# Nanobody edits against the tryptophan synthase alpha chain

An aspartate on a helix of the target, the tryptophan synthase alpha chain, stood out in this site: a run of consecutive residues in the starting nanobody (VHH) hydrogen-bonded to it.

Target sequence: MNKNVSDVFKEKEKVNIGYIVAGYPGIDFTKEFLLNLDKTSIDILEIGIPYSDPLADGKLISNASFIASEAGITTDTVFELLTSVKDNITKPLVFLVYYNLVFAYGVDNFIENCVKSGIKGIIIPDLPYEEAHEISEKLKKNNIAFIPLVSVTSEKRISKIASLGDGFVYAIGSLGVTGTKQVNLERLKNFISEIKNASKLPVSLGFGIRTNEDVKNMRQYADGVIIGTSIVDLTSSGNVEFTVNEINKLFEV

Starting binder sequence: QLQLVESGGGLVQAGGSLRLSCTASGRTFADGWFRQGPGKEREFVARIGWLSGSTYYADSVKGRFTISRDNAKNTLYLQMNSLKSEDTAVYYCAAVYPGDDDPITLDVSWGKGTRVTVSS

Predicted starting complex, target first:
Amino acid sequence: MNKNVSDVFKEKEKVNIGYIVAGYPGIDFTKEFLLNLDKTSIDILEIGIPYSDPLADGKLISNASFIASEAGITTDTVFELLTSVKDNITKPLVFLVYYNLVFAYGVDNFIENCVKSGIKGIIIPDLPYEEAHEISEKLKKNNIAFIPLVSVTSEKRISKIASLGDGFVYAIGSLGVTGTKQVNLERLKNFISEIKNASKLPVSLGFGIRTNEDVKNMRQYADGVIIGTSIVDLTSSGNVEFTVNEINKLFEV
Amino acid sequence: QLQLVESGGGLVQAGGSLRLSCTASGRTFADGWFRQGPGKEREFVARIGWLSGSTYYADSVKGRFTISRDNAKNTLYLQMNSLKSEDTAVYYCAAVYPGDDDPITLDVSWGKGTRVTVSS
């Protein structure tokens, strides 16, 4: 049985969080990657479920989701895959999934299949706080973390968002001025401080991570570091060994 | 301060070739090409993985266009061969900002574009 999300933060001071899109670049790649997850320095793996009508042409993650969806990857396909490898998985797996997909699938049935497949947490980016209570309670009953997502635009509501949450706070948002690539460190420090003042949960942060230097810089301010786009880019190679090795370079201490 | 500078556009006869360049500054990596033809919406052309080097092409340009990158010069290239009149467009390079590197949002920046005209 794989670990609970919160237990990882109890065991490790700085947690590494990675992201893949299920079925991108192919279902066989995803299966082989999952079977090799223990060889990576990822402590928690986020898995995106392909969304049936997502296209921002040229954007890596949206395009990966579209490609997997066009290849016939469905929510049932993802559950079947995860169930087939769950006995080989020791690290927590977390879904990143839009609420519309969960609702269309059937909330109770979705949660039941999360339990059967070994999912330990869920991030739902499009779920408003006011609608989260019922699903949060159902997830808690099933020992699945409802991971709160906080952005720079939600500062007034950080305490409310975190009160329904478990595991860690997923902190996102642009921390620079429009059209710049440089992170404003003062703004980052203030944002993290506000989250920590409002919540006792560990805070994980991910933005613009392209290099090991970016990871080292981010670790100074957060309990976990999240790499999304760069890992999905690595998976585009279709080569699991390459992907594992490059992930380990990104997270190298 | 991100700046994307496209170059290499021009007038070319059908069947001919052009090579577009895009130089990015700062910590930004230019990794994609888009185009906008007369009276059309902007469409995807090609993308290259900045870590993987993996390439992806729109069906309309597969086998004719090649995307490549020179990391030392921070320059993205698009080699366009066997050009057709349908390839007439303003070509834009694109960069992904490191700021919202999560699966939910992804900022894209555009250059001013370089015009390619393919005559019959």
């Amino acid at each position: 049985m794989n670990k609970n999300v919160s237990d990882v933060f109890k065991e490790k001071e700085k947690v590494n969080i990675g992201y893949i899109v299920a079925g991108y670049p192919g279902i066989d790649f995803t299966k082989e990657f999952l079977l090799n997850l223990d060889k990576t320095s990822i402590d928690i793996l986020e898995i995106g479920i392909p969304y049936s009508d997502p296209l921002a042409d040229g954007k890596l993650i949206s395009n990966a989701s579209f490609i997997a969806s066009e290849a016939g990857i469905t929510t049932d396909t993802v559950f079947e895959l995860l169930t087939s490898v769950k006995d080989n998985i020791t690290k927590p797996l977390v879904f990143l999934v839009y609420y519309n997909l969960v609702f269309a699938y059937g909330v109770d049935n979705f949660i039941e299949n999360c339990v059967k497949s070994g999912i330990k947490g869920i991030i739902i980016p499009d779920l408003p706080y006011e609608e989260a209570h019922e699903i949060s309670e159902k997830l808690k009953k099933n020992n699945i973390a409802f991971i709160p997502l906080v952005s720079v635009t939600s500062e007034k509501r950080i305490s409310k968002i975190a009160s329904l949450g478990d595991g860690f706070v997923y902190a996102i948002g642009s921390l620079g001025v429009t059209g710049t690539k440089q992170v404003n460190l003062e703004r980052l420090k203030n944002f993290i401080s506000e989250i920590k003042n409002a919540s006792k949960l560990p805070v994980s942060l991910g933005f613009g991570i392209r290099t090991n230097e970016d990871v080292k810089n981010m670790r100074q301010y957060a309990d976990g570091v999240i790499i999304g786009t760069s890992i999905v880019d690595l998976t585009s190679s279709g080569n699991v060994e390459f992907t594992v090795n490059e992930i380990n370079k990104l997270f190298e201490v | 301060q991100l700046q994307l500078v496209e170059s290499g556009g021009g007038l070319v006869q059908a069947g001919g070739s052009l090579r577009l360049s895009c130089t990015a500054s700062g910590r930004t990596f230019a990794d994609g090409w888009f185009r906008q033809g007369p009276g059309k919406e902007r469409e995807f052309v090609a993308r290259i993985g900045w870590l993987s080097g993996s390439t992806y092409y729109a069906d309309s340009v597969k086998g004719r266009f090649t995307i490549s990158r020179d990391n030392a010069k921070n320059t993205l290239y698009l080699q366009m061969n066997s050009l057709k009149s349908e390839d007439t467009a303003v070509y834009y390079c694109a960069a992904v900002y490191p700021g919202d590197d999560d699966p939910i949002t992804l900022d894209v920046s555009w250059g001013k574009g370089t015009r390619v005209t393919v005559s019959s």

All structures and outcomes here were computed, and none was measured by experiment. Numbering is sequential along each chain and follows no antibody scheme.

The aspartate was target Asp233, met by binder Trp50, Leu51 and Ser52. Elsewhere, binder Pro103 and Ile104 reached Leu96 on a target strand, and binder Arg27 formed a salt bridge with target Asp214. Each candidate was made by editing the binder that was the running best, then compared with it.

## Trp50Ser

With Trp50Ser, the binder ended up with worse predicted binding, and the edit was dropped. Binder Trp50 had rested against target Arg210 and Ser230 while its backbone bonded to Asp233. The variant could not be placed reliably. Serine keeps the same backbone groups, so the loss probably came from removing the broad indole surface.

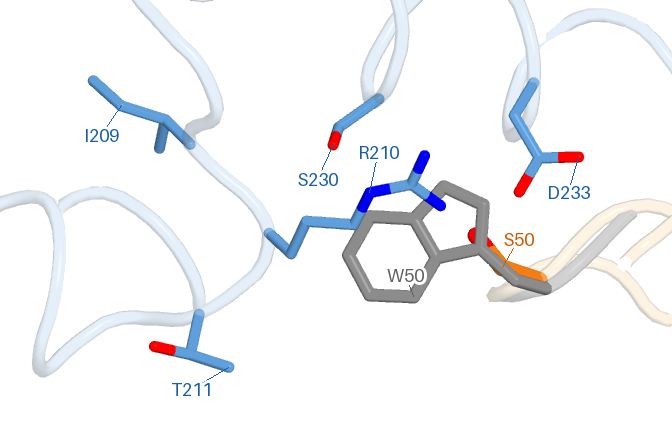
Trp50Ser is laid onto the earlier pose near target Arg210, Ser230 and Asp233, with the old side chain gray, the new one orange and target residues blue. Dashes in these pictures mark polar contacts in a single prediction; the text follows the consensus of the predictions, so the two can differ.

## Leu51Asn/Pro103Ile

Predicted affinity after Leu51Asn/Pro103Ile was reduced, so the starting design stayed. Binder Leu51 had touched target Ser230 and Leu234, and binder Pro103 had touched target Leu96. No dependable pose showed the new contacts. A polar amide may be a poor partner for target Leu234, but this pairing could not separate the edits.

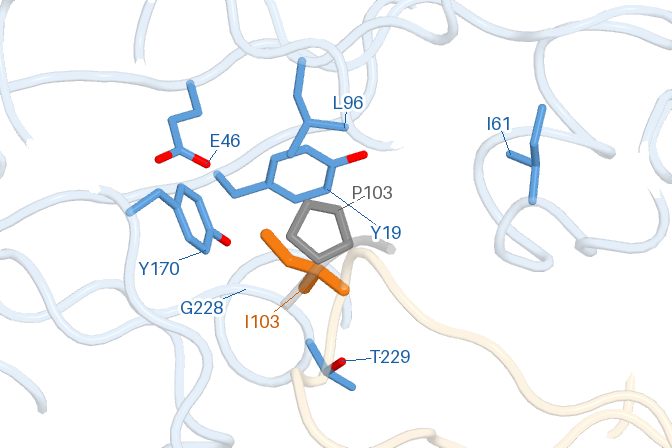
Pro103Ile is shown with target Tyr19, Leu96, Tyr170 and Gly228.

## Asp31Met/Val96Pro

The Asp31Met/Val96Pro variant's modelled engagement intensified, and it became the running best. Binder Asp31 had grazed target Arg210, whereas Met31 brushed target Ile61. Binder Val96 had made a backbone hydrogen bond to target Arg210, whereas Pro96 lay against Ile61.

The pose shifted, and binder Arg27 gained a hydrogen bond to the target Gly208 backbone and contact with Arg210, despite the two arginines' like charges. Nonpolar contact with target Ile61 may have helped, though neither edit could be credited alone.

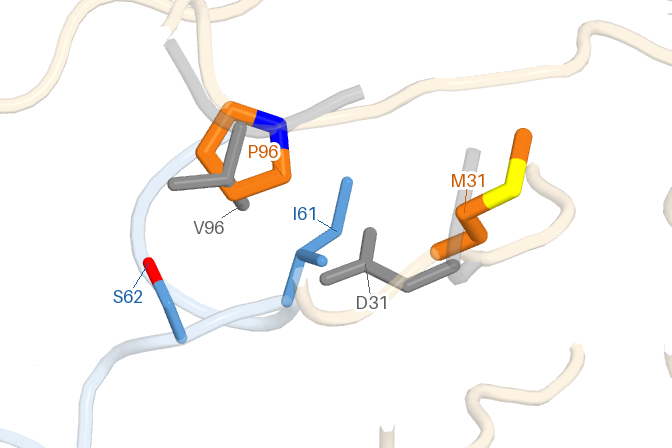
Asp31Met/Val96Pro is shown near target Ile61 and Ser62, with the old binder laid onto the new pose.

## Arg47Ile

Against the target, Arg47Ile was predicted to perform far worse than the running best and was discarded. Binder Arg47 had hydrogen-bonded to target Tyr24 and the Leu60 backbone while leaning on Ile61. The variant's placement was uncertain. Isoleucine has neither arginine's reach nor its side-chain donors, which plausibly explained the loss.

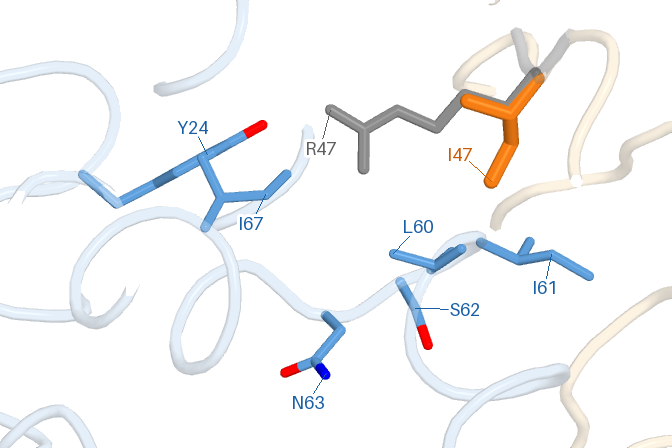
Arg47Ile is laid onto the earlier pose beside target Tyr24, Leu60 and Ile61.

## Ser54Gly

According to the model, Ser54Gly greatly diminished binding, so serine stayed. Binder Ser54 had sat against target Ser236 and hydrogen-bonded to the Ser237 backbone. Glycine yielded no trustworthy pose. Removing the side chain may have both cost a polar contact with this helix and loosened the binder loop.

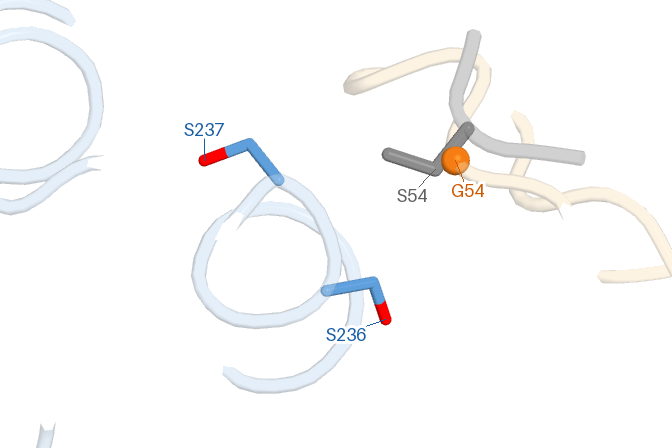
Ser54Gly is shown with target Ser236 and Ser237.

## Ser54Arg

The Ser54Arg variant was expected to bind far less tightly than the running best and was set aside. The model could not settle where it sat. Arginine can donate hydrogen bonds, but its long, charged side chain probably could not reproduce serine's close fit against target Ser236 and Ser237.

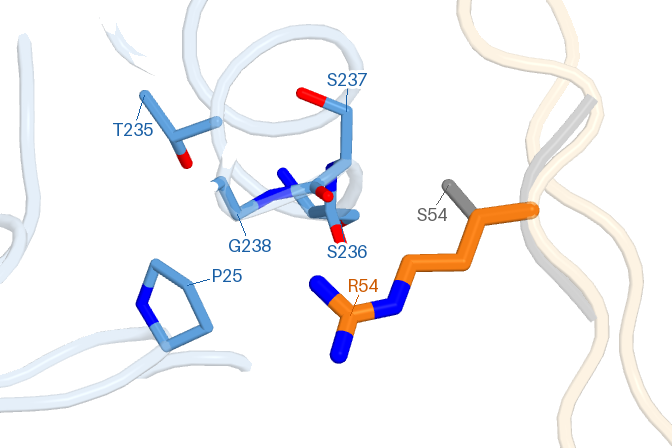
Ser54Arg is laid onto the earlier pose near target Pro25, Ser236 and Ser237.

## Leu51Ile

As for Leu51Ile, the binder ended up with far worse predicted binding, and leucine was retained. Binder Leu51 had fitted against target Ser230 and Leu234, with its backbone bonded to Asp233. The new contacts were unresolved. Isoleucine is similarly hydrophobic but branches nearer the backbone, suggesting that shape mattered here.

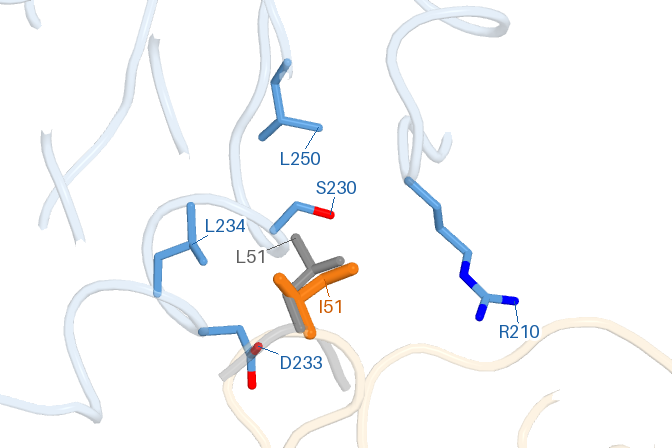
Leu51Ile is laid onto the earlier pose beside target Ser230, Asp233 and Leu234.

## Ser54Asn

Computed affinity after Ser54Asn was reduced, leaving the running best unchanged. No reliable pose showed whether the contacts with target Ser236 and Ser237 survived. The loss was milder than with glycine or arginine, perhaps because a compact polar amide came closer to serine's size and chemistry.

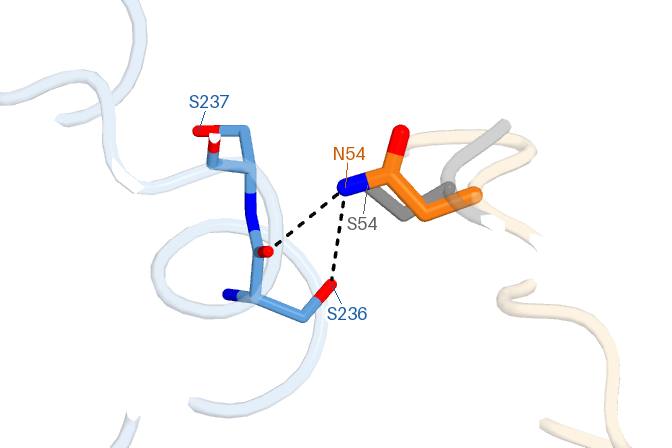
Ser54Asn is shown with target Ser236 and Ser237.

## Ser52Ile

The Ser52Ile variant's predicted engagement faded sharply, and it was not kept. Binder Ser52 had nestled against target Asp233, hydrogen-bonding through both its backbone and its side chain. The variant could not be positioned with confidence. Replacing a small hydroxyl with a branched hydrocarbon probably disrupted this close polar fit.

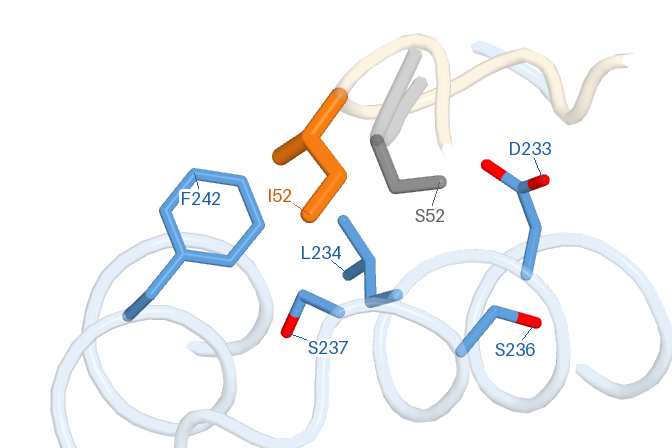
Ser52Ile is laid onto the earlier pose near target Asp233, Leu234 and Ser237.

## Ala94Tyr

Against the target, Ala94Tyr performed far worse than the running best in the calculation and was dropped. The methyl group of binder Ala94 had touched target Ile61. A phenol ring may have been too large for that space, though there was no dependable pose to confirm a clash.

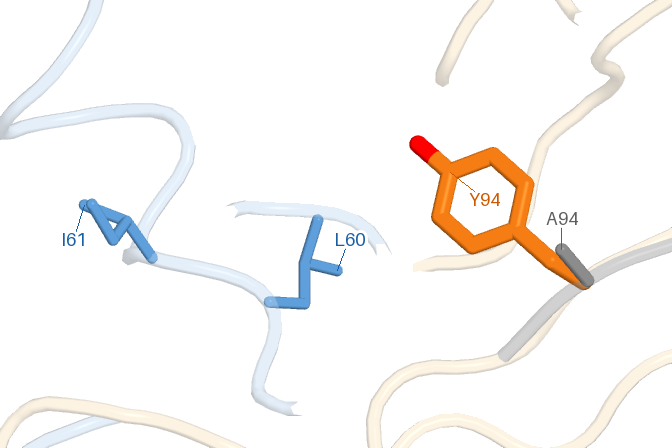
Ala94Tyr is shown with target Leu60 and Ile61.

## Asp100Thr/Ile104Gly

From what the model said, Asp100Thr/Ile104Gly greatly diminished binding, and neither edit was kept. Binder Asp100 had hydrogen-bonded to the target Ser174 backbone, while binder Ile104 had lain among target Leu96, Tyr98, Pro125 and Leu149. The new arrangement was uncertain. Emptying that hydrophobic pocket was a plausible cost, but it could not be separated from the effect of threonine.

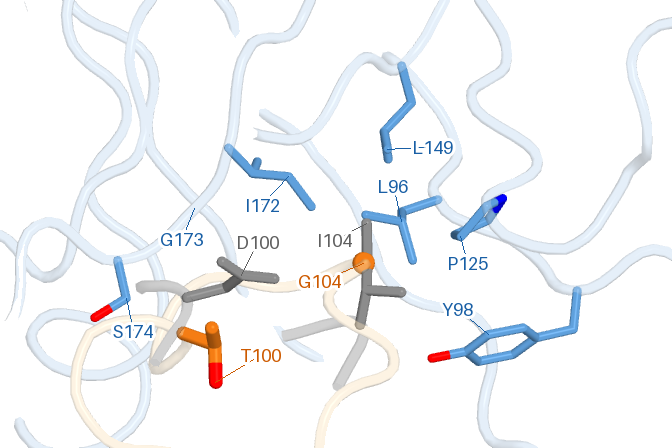
Asp100Thr/Ile104Gly is shown with target Leu96, Tyr98, Pro125, Leu149 and Ser174.

## Pro103Ile

The Pro103Ile variant was expected to bind more tightly than the running best and replaced it. Binder Ile103 kept proline's contacts with target Tyr19 and Leu96 and added Gly228. Hydrogen bonding to target Thr229 passed from binder Asp101 to Asp102, which lost contact with target Ile172. Binder Ile104 exchanged target Leu96 for Tyr170.

Isoleucine may have filled the pocket better while letting the loop resettle. The result also cast suspicion on Leu51Asn in the earlier pair, although that candidate had a different parent.

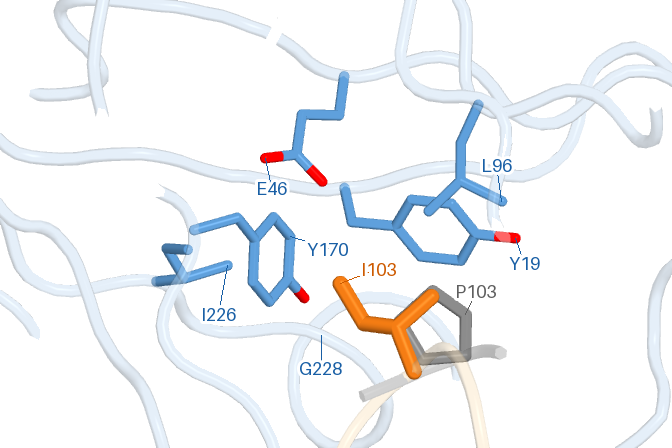
Pro103Ile is shown among target Tyr19, Leu96, Tyr170 and Gly228.

## Arg47Tyr/Ile103Tyr

With Arg47Tyr/Ile103Tyr, predicted binding ended up far worse, and the pair was discarded. Binder Arg47 had hydrogen-bonded to target Tyr24 and the Ile61 backbone, and binder Ile103 had met target Tyr19, Leu96 and Gly228. Neither tyrosine could be located reliably. Lost hydrogen bonds, a crowded pocket or both could have been responsible.

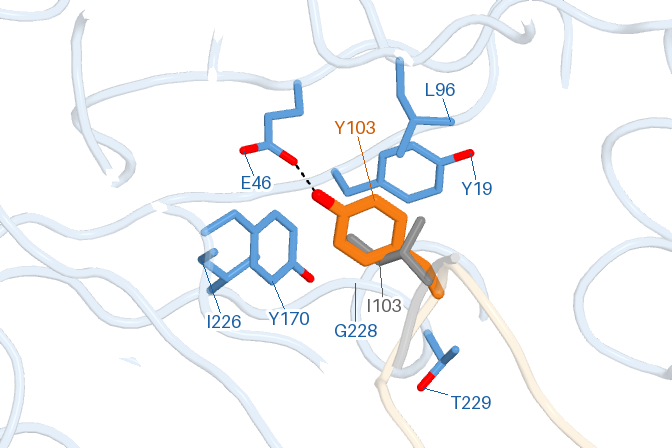
Ile103Tyr is shown with target Tyr19, Glu46, Leu96 and Gly228.

## Ala30Pro

Predicted affinity after Ala30Pro was greatly improved, making this the running best. Binder Ala30 had touched target Ile61, yet Pro30 made no consistent target contact, so its own contacts did not explain the gain.

The pose shifted: binder Phe34 moved from target Asp57 to Ala56, binder Phe44 gained target Leu55, and binder Arg47 settled against target Leu60. Binder Arg27 and Phe29 lost their packing with target Arg210 and Gly208, respectively. Proline restricts the backbone and may have favored a loop shape suited to this seating.

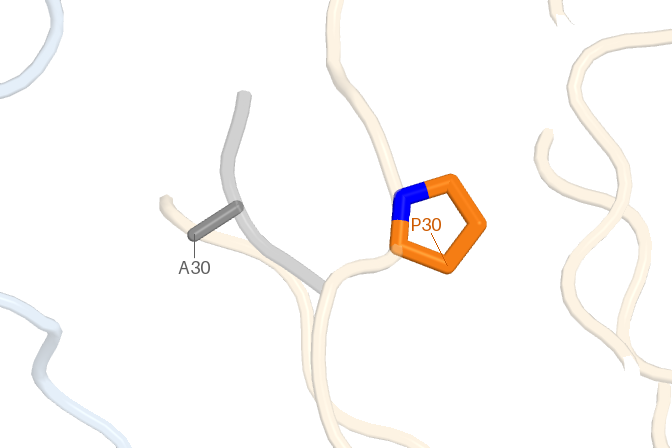
Ala30Pro is shown with the old binder laid onto the new pose and no target residue close enough to draw.

## Asp101Gly

The Asp101Gly variant's computed engagement faded sharply, so aspartate stayed. Binder Asp101 had fitted against target Ile172 and Phe207, bonding to the Gly173 backbone through both its own backbone and its side chain. Binder Gly101 only skimmed target Gly173 and Gly206.

Binder Thr105 also lost its bond to target Gly173, and binder Phe34 and Arg47 lost packing with target Ala56 and Asn63. New contacts from binder Asp100 to target Ser174 and binder Ile103 to target Leu96 did not compensate. Aspartate probably helped hold the surrounding loop in place.

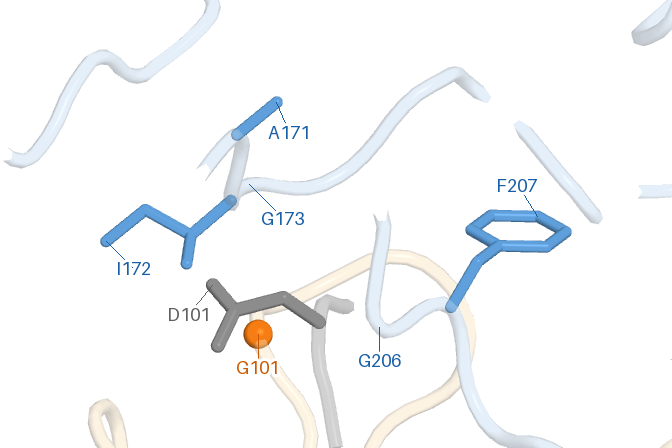
Asp101Gly is shown with target Ile172, Gly173, Gly206 and Phe207.

## Ser52Gly/Asp101Ser

Against the target, Ser52Gly/Asp101Ser was predicted to perform far worse than the running best and was not kept. Binder Ser52 had bonded to target Asp233, and binder Asp101 to target Gly173. No credible pose emerged. Both edits trimmed side chains at positions already sensitive to change, so either could have driven the loss.

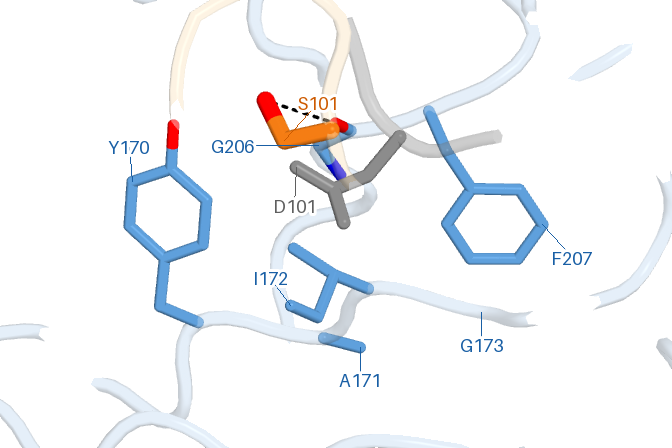
Asp101Ser is shown with target Ile172, Gly173 and Phe207.

## Ala30Pro/Asp31Met/Val96Pro/Pro103Ile

The best design overall carried these four edits. It was predicted to bind far better than the start, and its interface was modelled with confidence.

Final binder sequence: QLQLVESGGGLVQAGGSLRLSCTASGRTFPMGWFRQGPGKEREFVARIGWLSGSTYYADSVKGRFTISRDNAKNTLYLQMNSLKSEDTAVYYCAAPYPGDDDIITLDVSWGKGTRVTVSS

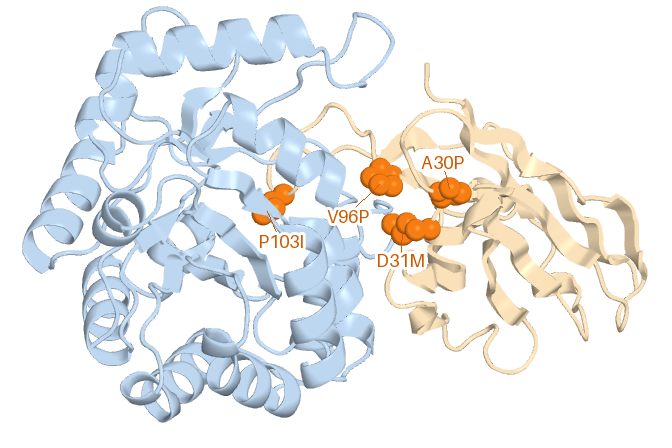
The whole final complex is shown with the target pale blue, the binder pale orange and the Ala30Pro/Asp31Met/Val96Pro/Pro103Ile side chains as orange spheres.

## What the target wanted from a binder

Around target Asp233, the predictions favored a broad aromatic at binder position 50, leucine at 51, and small hydroxyl side chains at 52 and 54. They also favored a long hydrogen-bond donor at binder position 47, where arginine finally reached target Tyr24, Asn63 and Ser236.

In the binder's long loop, they favored aspartate at 101, against the target Gly173 backbone, and isoleucine at 103, beside target Tyr19 and Gly228. Binder Ile104 occupied a hydrophobic pocket, though it was never edited alone. Proline was favored at binder position 30, apparently for its effect on shape, while Met31 and Pro96 were supported only as a pair.

The predictions argued against shrinking binder Trp50, placing glycine at 54 or 101, adding bulk at 52, 54 or 94, and substituting isoleucine for Arg47 or even for the closely related Leu51.